User: The target is a type II toxin-antitoxin system HicB family antitoxin from Labrys, possibly just one domain of it.

Target sequence: MTHYVALIAGQNGAYDVVFPDCPGCVAHGRTIDEAHRRASAELSRWLRDQDASHIIRPVARSQATLLANLDFADAVADGALMMSVGAGAMQDPAAHQPSMR

Starting nanobody, numbered sequentially: QVQLQESGGGLVQPGGSLRLSCAASGFVDDIVATRWYRQAPGEEREFVAFIPPYEDGDNYADSVKGRFTISRDNGKNTLYLQMNSLKPEDTAVYFCVAIRQYAKMSWGQGTQVTVSS

Here is the predicted structure of the unmutated complex.
């Protein structure tokens, strides 16, 4: 299963999800859980469309690589949540939280 | 930077229509999604409509479905909100918002819509 880092941002019933490595894959929800669920579904659809069009899937950059990008780091500093999102469904919480530092 | 300017607000009777416009300028190629929000006096901002749409068309707030239509003019960097069958509860300041790469938001200044007899 392919995982991409997403940013979730918003407040008060309006949350947006973007995928820095998947241009045009965006989701919206009234709660963080809804936004995450829709983001998983949209990522799955987006990747299927890439495959059906014979477009190579983008390389999934790690959180560490993305945090070296100043715009990404700035969004996280302003309160955006980083999240690893798999195609098709939310992953096992243990797999989603593999390390604590 | 992206800059947004709304227009088209005004006073309208219940059942009437208005068309709001939002002109975008600056680094408009960074925009990945756009939307309308509204804020009634003493209330929090609420979502109205989002573009690009979901496949199932679930890109409107329940309170405006079937009455409002969001659209975008190709090549003009302009977002529209067509508001039909307006009700007094639609009275609010309407804001356009550009969602940019890395979830950054650019907000317009707002345009007042007042629905009153």
């Amino acid at each position: 299963m392919t995982h991409y880092v997403a940013l979730i941002a918003g407040q008060n019933g309006a949350y947006d999800v973007v995928f820095p490595d998947c241009p045009g894959c965006v989701a919206h929800g009234r709660t963080i859980d809804e936004a995450h669920r829709r983001a998983s579904a949209e990522l799955s659809r987006w990747l299927r469309d890439q495959d059906a069009s014979h477009i190579i899937r983008p390389v999934a950059r790690s959180q560490a690589t993305l945090l070296a990008n100043l715009d990404f780091a700035d969004a996280v500093a302003d309160g955006a949540l980083m999240m690893s999102v798999g195609a098709g469904a939310m992953q096992d919480p243990a797999a989603h939280q593999p390390s604590m530092r | 930077q992206v800059q947004l300017q709304e227009s088209g607000g005004g006073l309208v009777q219940p059942g009437g229509s208005l068309r709001l416009s939002c002109a975008a300028s600056g680094f408009v190629d960074d925009i990945v999604a756009t939307r309308w929000y509204r804020q009634a006096p003493g209330e929090e901002r609420e979502f109205v409509a989002f573009i690009p749409p979901y496949e199932d068309g679930d890109n409107y707030a329940d309170s405006v479905k079937g009455r409002f239509t969001i659209s975008r003019d190709n090549g003009k960097n302009t977002l529209y909100l067509q508001m039909n069958s307006l009700k007094p509860e639609d009275t609010a300041v309407y804001f356009c918002v550009a969602i940019r790469q890395y979830a950054k938001m650019s907000w317009g200044q707002g345009t007042q819509v007042t629905v009153s007899s």

Reply: All structures and binding effects here are predicted by computation, not measured in a laboratory.

User: What does Arg100Asn + Tyr102Trp do in the binder's CDR3?

Reply: It is predicted to be helpful, and becomes the parent sequence. Trp102 keeps tyrosine's packing against target Pro20, Asn69, Asp71 and Phe72, though not its hydrogen bond to Asn69. A broader ring may suit this partly nonpolar patch. Asn100 grazes target Val18, where arginine had no steady contact. Neither substitution can be credited alone.

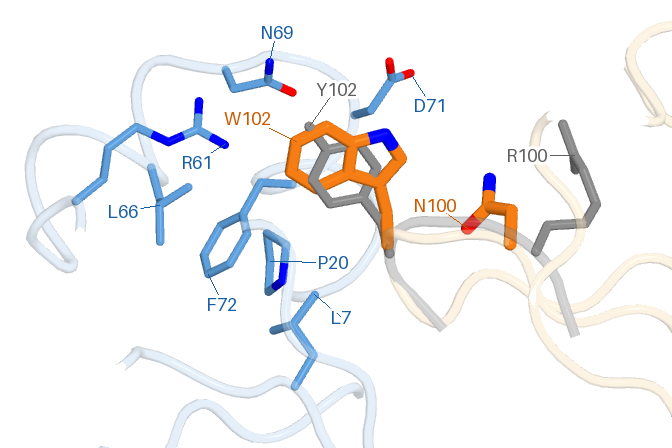
Tyr102Trp and Arg100Asn near target Pro20, Asn69, Asp71 and Phe72, with old side chains gray, new ones orange and target residues blue. Only one of the repeated predictions is pictured each time, with dashes for its possible hydrogen bonds; the text goes by what most predictions agree on, which may be fewer bonds.

User: What about Asn100Ile + Gln101Leu in the same loop?

Reply: The pair is predicted to be harmful, so the parent stays. Asn100 and Gln101 both brushed target Val18, and Gln101 also Pro20. Their replacements make no steady contact, so they may add greasy surface without burying it.

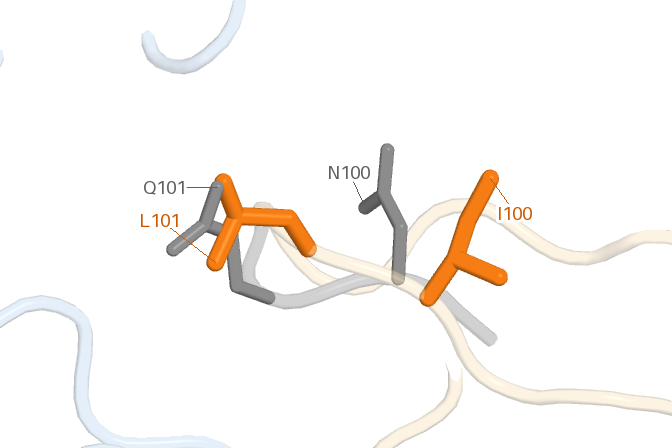
Gln101Leu and Asn100Ile, with no target residue close enough to draw.

User: And Val32Thr + Arg35Lys in CDR1, with Phe50Ile in CDR2?

Reply: This candidate is predicted to be harmful and is dropped. Thr32 only skims target Val26, which valine packed against. Lys35 keeps the salt bridge to target Asp16 but loses the hydrogen bond to Ala14's backbone. Ile50 still meets target His28 but not Asp16. Which loss matters is unresolved.

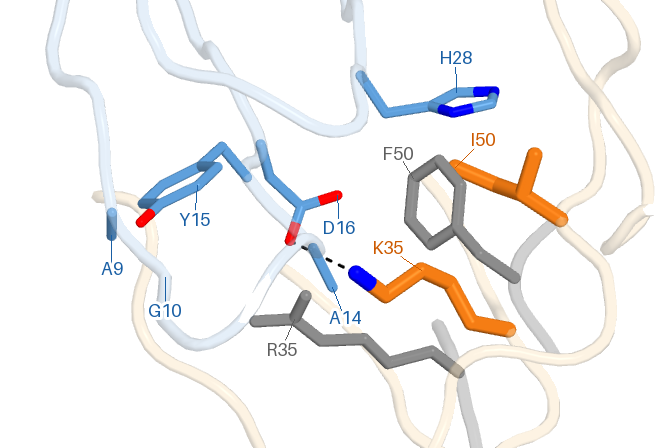
Arg35Lys and Phe50Ile beside target Ala14, Asp16 and His28.

User: How does Phe50Tyr + Pro53His + Asn59Leu fare in CDR2?

Reply: It is predicted to be harmful, and is not kept. Tyr50 holds target His28 but loses Asp16, Leu59 packs on His28, and position 53 stays out of contact. Binder Tyr54 stops packing on target Ala27 and His28, while binder Glu55 pairs with Arg45 but nears the like-charged Glu42. The loop's rearrangement may cost more than it gains.

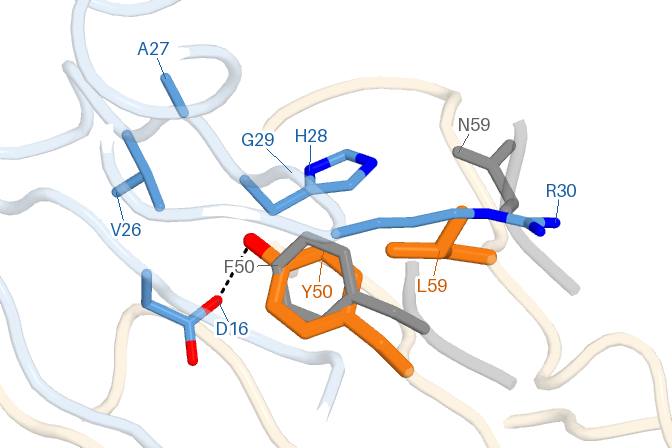
Phe50Tyr and Asn59Leu near target Asp16, Ala27 and His28.

User: What happens with Arg35Trp + Gln101Met + Ala103Trp?

Reply: These are predicted to be very harmful, leaving no reliable binding pose, and are discarded. Arg35 supplied the salt bridge to target Asp16, Gln101 brushed Val18 and Pro20, and little Ala103 rested on Leu7. Lost charge pairing or crowding by the tryptophans could be responsible.

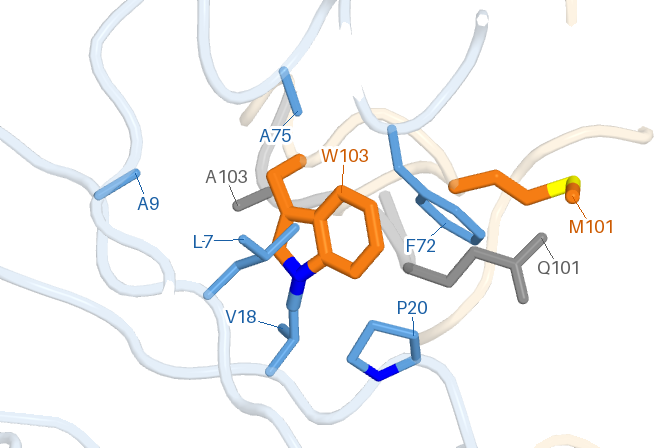
Ala103Trp and Gln101Met near target Leu7, Val18 and Pro20.

User: And Val32Met + Arg35Ala + Ile99Val?

Reply: This too is predicted to be very harmful, with no dependable pose, so the parent stands. Val32 packed on target Val26, and Ile99 in CDR3 on Asp16. Both this candidate and the previous one remove the binder's positive charge at 35, suggesting that it matters, though neither isolates it.

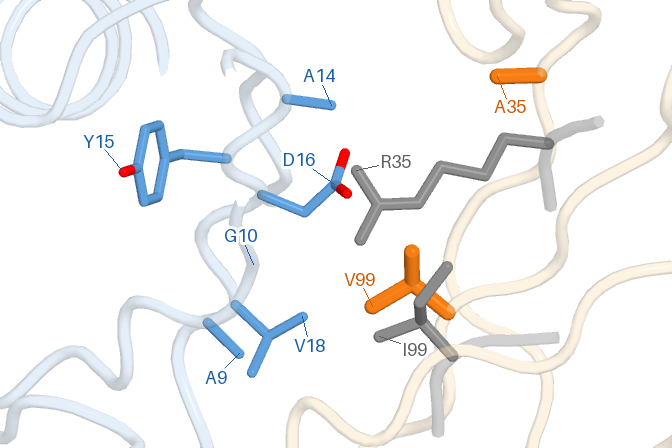
Arg35Ala and Ile99Val near target Ala14, Asp16 and Val18.

User: What does Trp102Asn + Ala103Ile + Met105Asn do to CDR3?

Reply: It is predicted to be harmful and is set aside. Asn102 hydrogen-bonds to target Asp71 and still touches Phe72, but gives up Pro20 and Asn69. Ile103 extends from target Leu7 to Ile8, Ala9 and Val18, while Asn105 loses methionine's contact with Ala9. The new contacts may not replace a broad aromatic face.

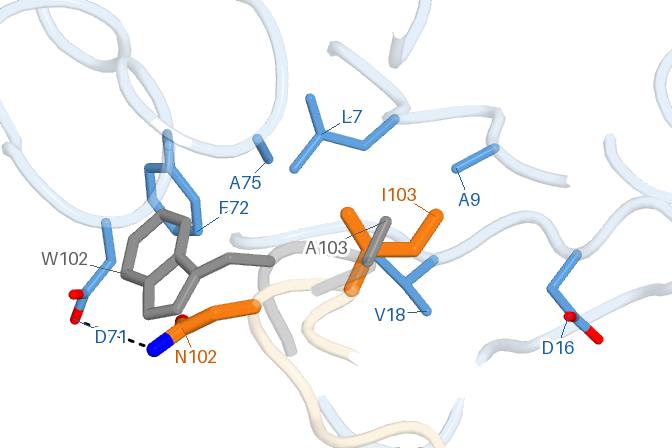
Trp102Asn and Ala103Ile near target Leu7, Val18, Asp71 and Phe72.

User: How about Phe50Leu + Pro52Leu + Pro53Ala + Ile99Thr?

Reply: The set is predicted to be harmful, leaving the parent unchanged. Leu50 keeps target His28 but not Asp16, position 52 trades a light touch on His28 for one on Val26, and 53 remains unengaged. Thr99 adds a hydrogen bond to target Asp16, but binder Tyr54 stops packing on His28. Looser CDR2 packing is a possible cause.

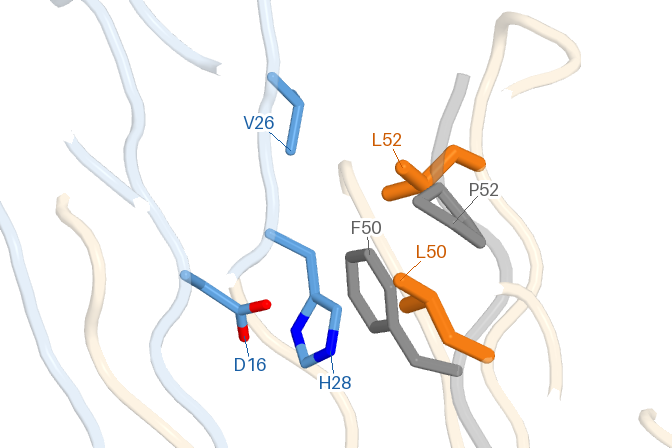
Phe50Leu and Pro52Leu beside target Asp16, Val26 and His28.

User: What follows from Asp58Glu in CDR2 + Ile99Pro?

Reply: They are predicted to be harmful and are not retained. Position 58 loses its backbone hydrogen bond to target His28, and Pro99 packs on Val18 instead of Asp16. The pose shifts, costing binder Val32 and Tyr54 their packing along target Val26 to His28. Proline's backbone constraint might contribute.

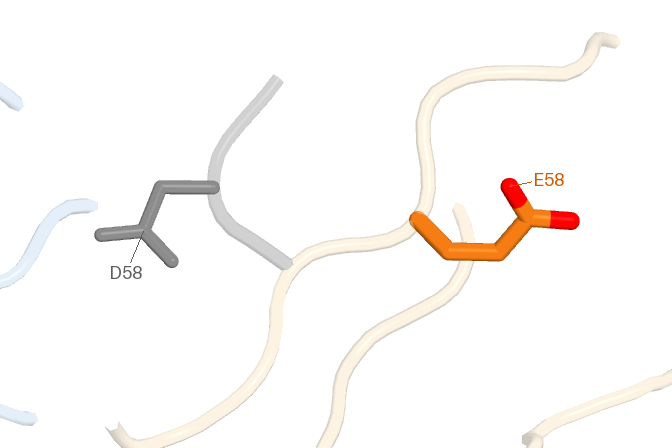
Asp58Glu, with the old binder laid onto the new pose and no target residue close enough to draw.

User: And Val32Ala + Ile99Leu + Gln101Asp + Ala103Gly?

Reply: This combination is predicted to be helpful and becomes the parent sequence. Leu99 packs on target Val18 as well as Asp16. Asp101 replaces glutamine's glancing contacts with packing on target Pro23 and a hydrogen bond to Gly24's backbone. Ala32 and Gly103 touch target Val26 and Leu7 more lightly. Binder Asn100 now hydrogen-bonds to target Asp71, while Trp102 trades Asp71 for Arg61. Together, these suggest a better-seated CDR3.

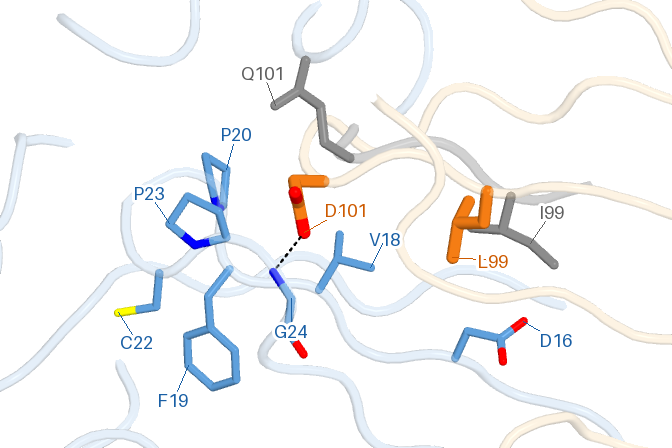
Gln101Asp and Ile99Leu near target Asp16, Val18, Pro23 and Gly24.

User: What about Phe50Arg + Tyr54Ala + Gly57Glu + Lys104Asn?

Reply: That is predicted to be very harmful, and is dropped. Arg50 forms a salt bridge with target Asp16 and keeps His28, but loses Ala14 and Gly29. Ala54 abandons tyrosine's contacts with target His28 and Arg38, and Glu57 merely grazes Arg30. Asn104 hydrogen-bonds to target Asp71's backbone, while binder Asn100 loses its bond to that residue. Removing both aromatic rings may outweigh the polar gains.

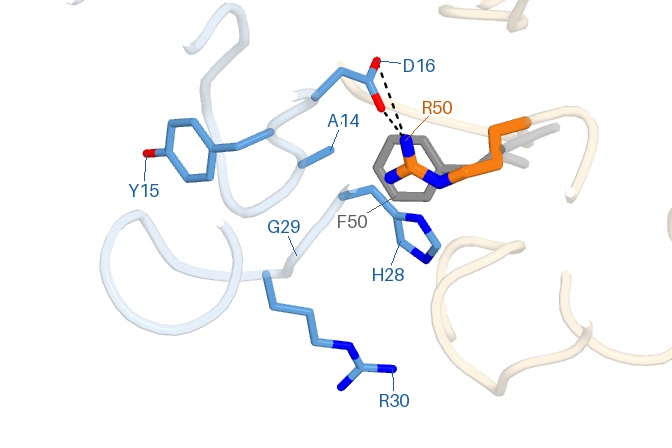
Phe50Arg among target Ala14, Asp16, His28 and Gly29.

User: What does Arg35Lys do by itself?

Reply: Alone, it is predicted to be helpful, and joins the parent sequence. Lysine keeps arginine's packing and salt bridge with target Asp16. Its smaller head may let neighbors settle: binder Phe47 moves from target Arg30 to His28, Pro52 gains Val26 and Tyr54 gains Ala27, although Phe50 loses Ala14 and Trp102 loses Arg61. Its earlier showing may reflect its companions or the different parent.

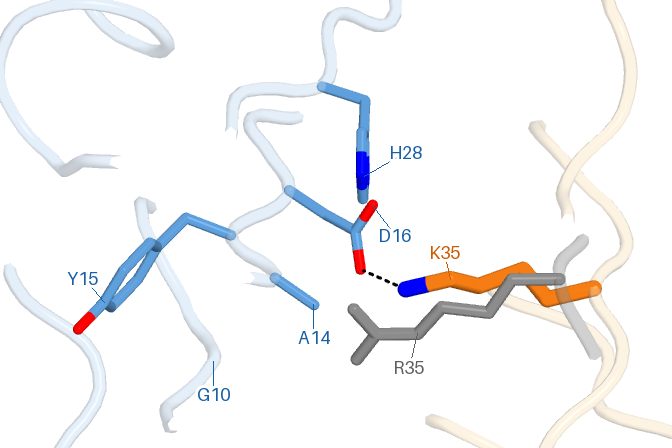
Arg35Lys beside target Ala14, Asp16 and His28.

User: And Leu99Glu?

Reply: Glutamate here is predicted to be harmful, so leucine stays. It still packs on target Val18, but puts a negative charge beside Asp16, where leucine packed without one. Repulsion is the likely cause. Binder Pro52 and Tyr54 also lose their packing on target Val26 and His28.

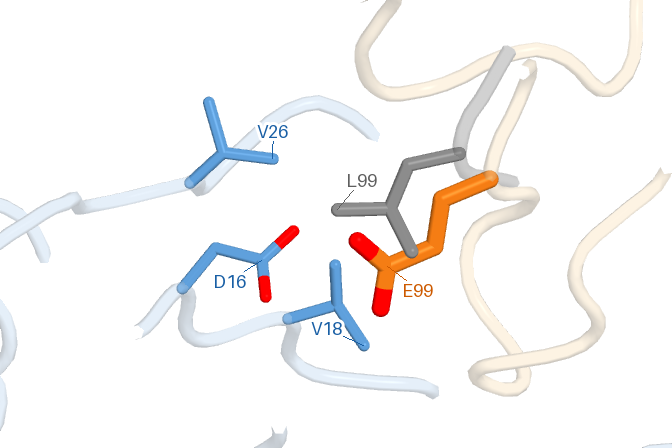
Leu99Glu near target Asp16, Val18 and Val26.

User: How does Tyr54Trp compare in CDR2?

Reply: It is predicted to be harmless, with no real gain, and tyrosine stays. Tyr54 packed on target Ala27, His28 and Arg38 and hydrogen-bonded to His28's backbone, whereas Trp54 rests on Glu42. Those particular tyrosine contacts therefore seem replaceable.

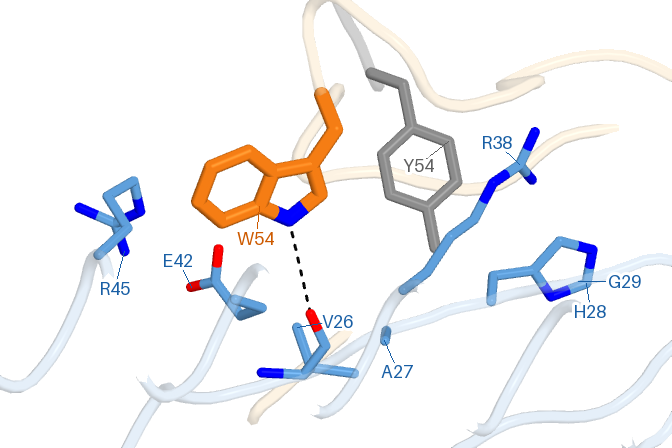
Tyr54Trp near target Ala27, His28, Arg38 and Glu42.

User: What about Asp30Ser in CDR1 + Pro52Ala + Met105Asn?

Reply: These are predicted to be helpful and enter the parent sequence. None of the new residues makes steady contact, and position 52 loses target Val26, so the benefit looks indirect. Binder Asn59 gains a hydrogen bond to target His28, Pro53 a backbone one to target Arg101, and Tyr54 moves toward Glu42. Binder Asp58 also escapes the like charge of target Glu34.

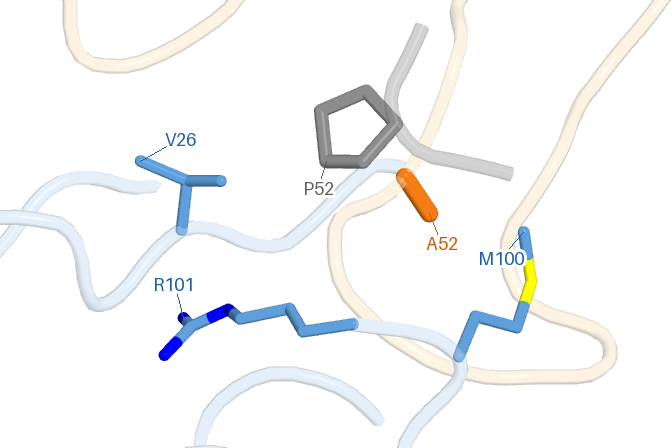
Pro52Ala near target Val26, Met100 and Arg101.

User: And Val28Thr + Asp29Ser + Asp56Gly?

Reply: The trio is predicted to be harmless, changing little, and is not carried forward. These CDR1 and CDR2 positions make no steady contact before or after. Shifts elsewhere may cancel out: binder Phe50 gains target Asp16, for instance, while Ala33 loses Val26.

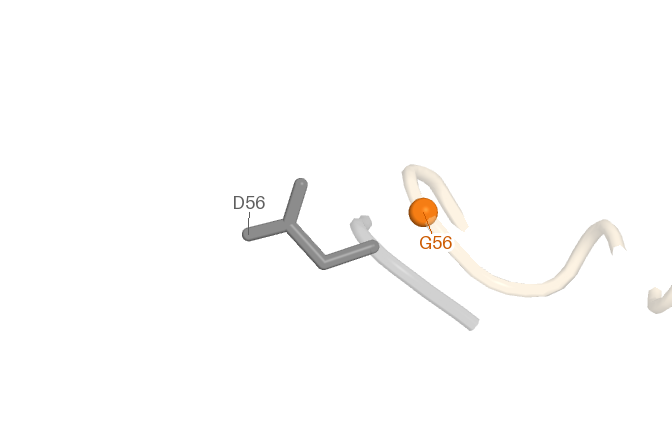
Asp56Gly, with no target residue near enough to draw.

User: What does Pro53Trp + Tyr54Arg + Glu55Ser do?

Reply: It is predicted to be helpful, giving a new parent sequence. Trp53 loses proline's contacts with target Val26 and Arg101, Arg54 leaves Glu42 to brush Pro23 and Gly24, and Ser55 skims Gly24, Glu42 and Arg45. These contacts do not explain the gain. It may come from binder Ala32 and Phe50 now packing on target Val26, and Lys35 on Asp16.

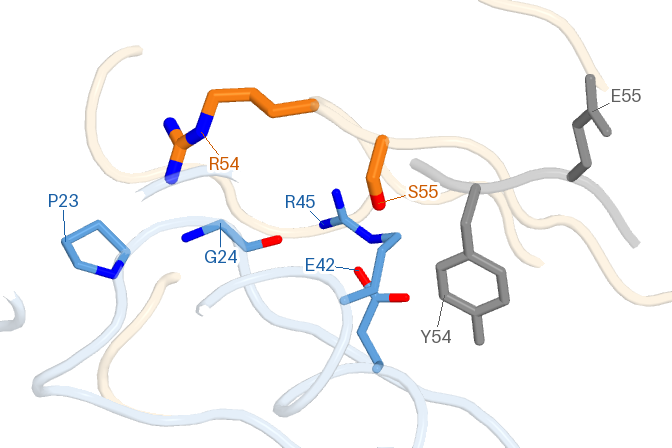
Tyr54Arg and Glu55Ser near target Pro23, Gly24, Glu42 and Arg45, with the old binder laid onto the new pose.

User: How about Phe50Arg + Asn59Tyr + Leu99Lys?

Reply: This candidate is predicted to be harmful, so the parent holds. Arg50 keeps target His28 but loses Val26, as does binder Ala32. Tyr59 packs on target His28 and Arg30 without asparagine's hydrogen bond. Lys99 retains leucine's packing on target Asp16 and Val18 but forms no salt bridge, so the added charges may go uncompensated.

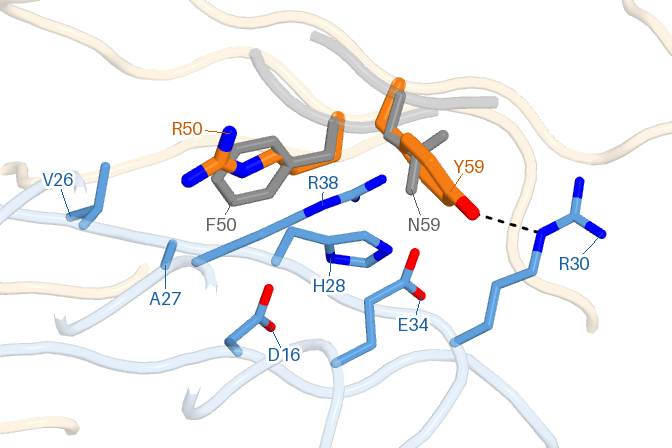
Phe50Arg and Asn59Tyr near target Val26, His28 and Arg30.

User: And Ser55Gly + Leu99Tyr + Asp101Gln + Gly103Glu?

Reply: Together they are predicted to be very harmful, with no trustworthy pose, and are discarded. Ser55 touched the target only lightly, but Leu99 packed on Asp16 and Val18, Asp101 held Pro23 and Gly24, and Gly103 lay near Leu7, Val18 and Ala75. Larger CDR3 side chains may not fit together, and Glu103 would bring charge to a nonpolar patch.

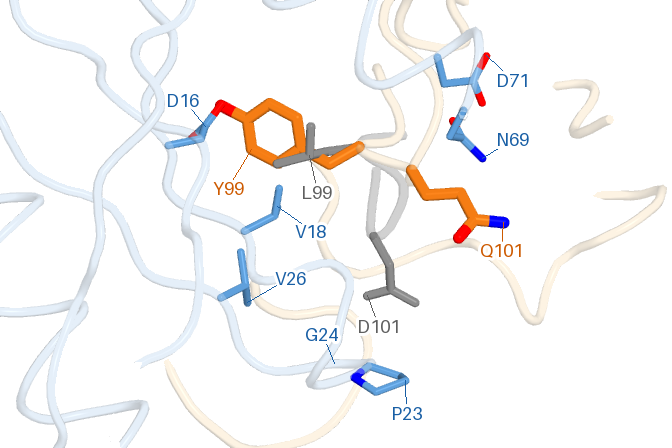
Asp101Gln and Leu99Tyr near target Asp16, Val18, Pro23 and Gly24, with the variant laid onto the earlier design's pose.

User: Which design is best overall?

Reply: The parent sequence reached with Pro53Trp + Tyr54Arg + Glu55Ser is predicted to bind far better than the start, with a confidently modelled interface.

Final sequence: QVQLQESGGGLVQPGGSLRLSCAASGFVDSIAATKWYRQAPGEEREFVAFIAWRSDGDNYADSVKGRFTISRDNGKNTLYLQMNSLKPEDTAVYFCVALNDWGKNSWGQGTQVTVSS

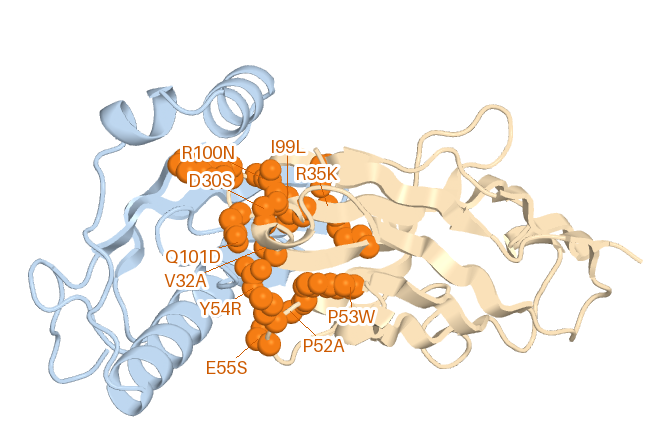
The final complex, with the target pale blue, the binder pale orange and side chains that differ from the start as orange spheres.

User: What does this target want from a binder?

Reply: The predictions favor a positive residue at binder position 35 facing target Asp16, with lysine ahead of arginine when compared alone. Beside it, they favor nonpolar Leu99 over target Asp16 and Val18. Binder Ala32, Ala33 and Phe50 cover target Val26, while Phe47, Phe50 and the hydrogen-bonding Asn59 gather around His28. Framework Asp62 pairs with target Arg30.

In CDR3, the favored design has Asp101 bonding to target Gly24's backbone, a large aromatic Trp102 across Pro20, Arg61, Leu66, Asn69 and Phe72, and a small residue at 103. Polar Asn100 and positive Lys104 engage target Asp71. Binder positions 52 to 55 appear more adaptable.

The clearest thing to avoid is a negative charge at binder position 99. The predictions also disfavor removing the charge at 35, replacing Phe50, shrinking Trp102 or enlarging position 103, though these warnings rest on candidates with several substitutions at once.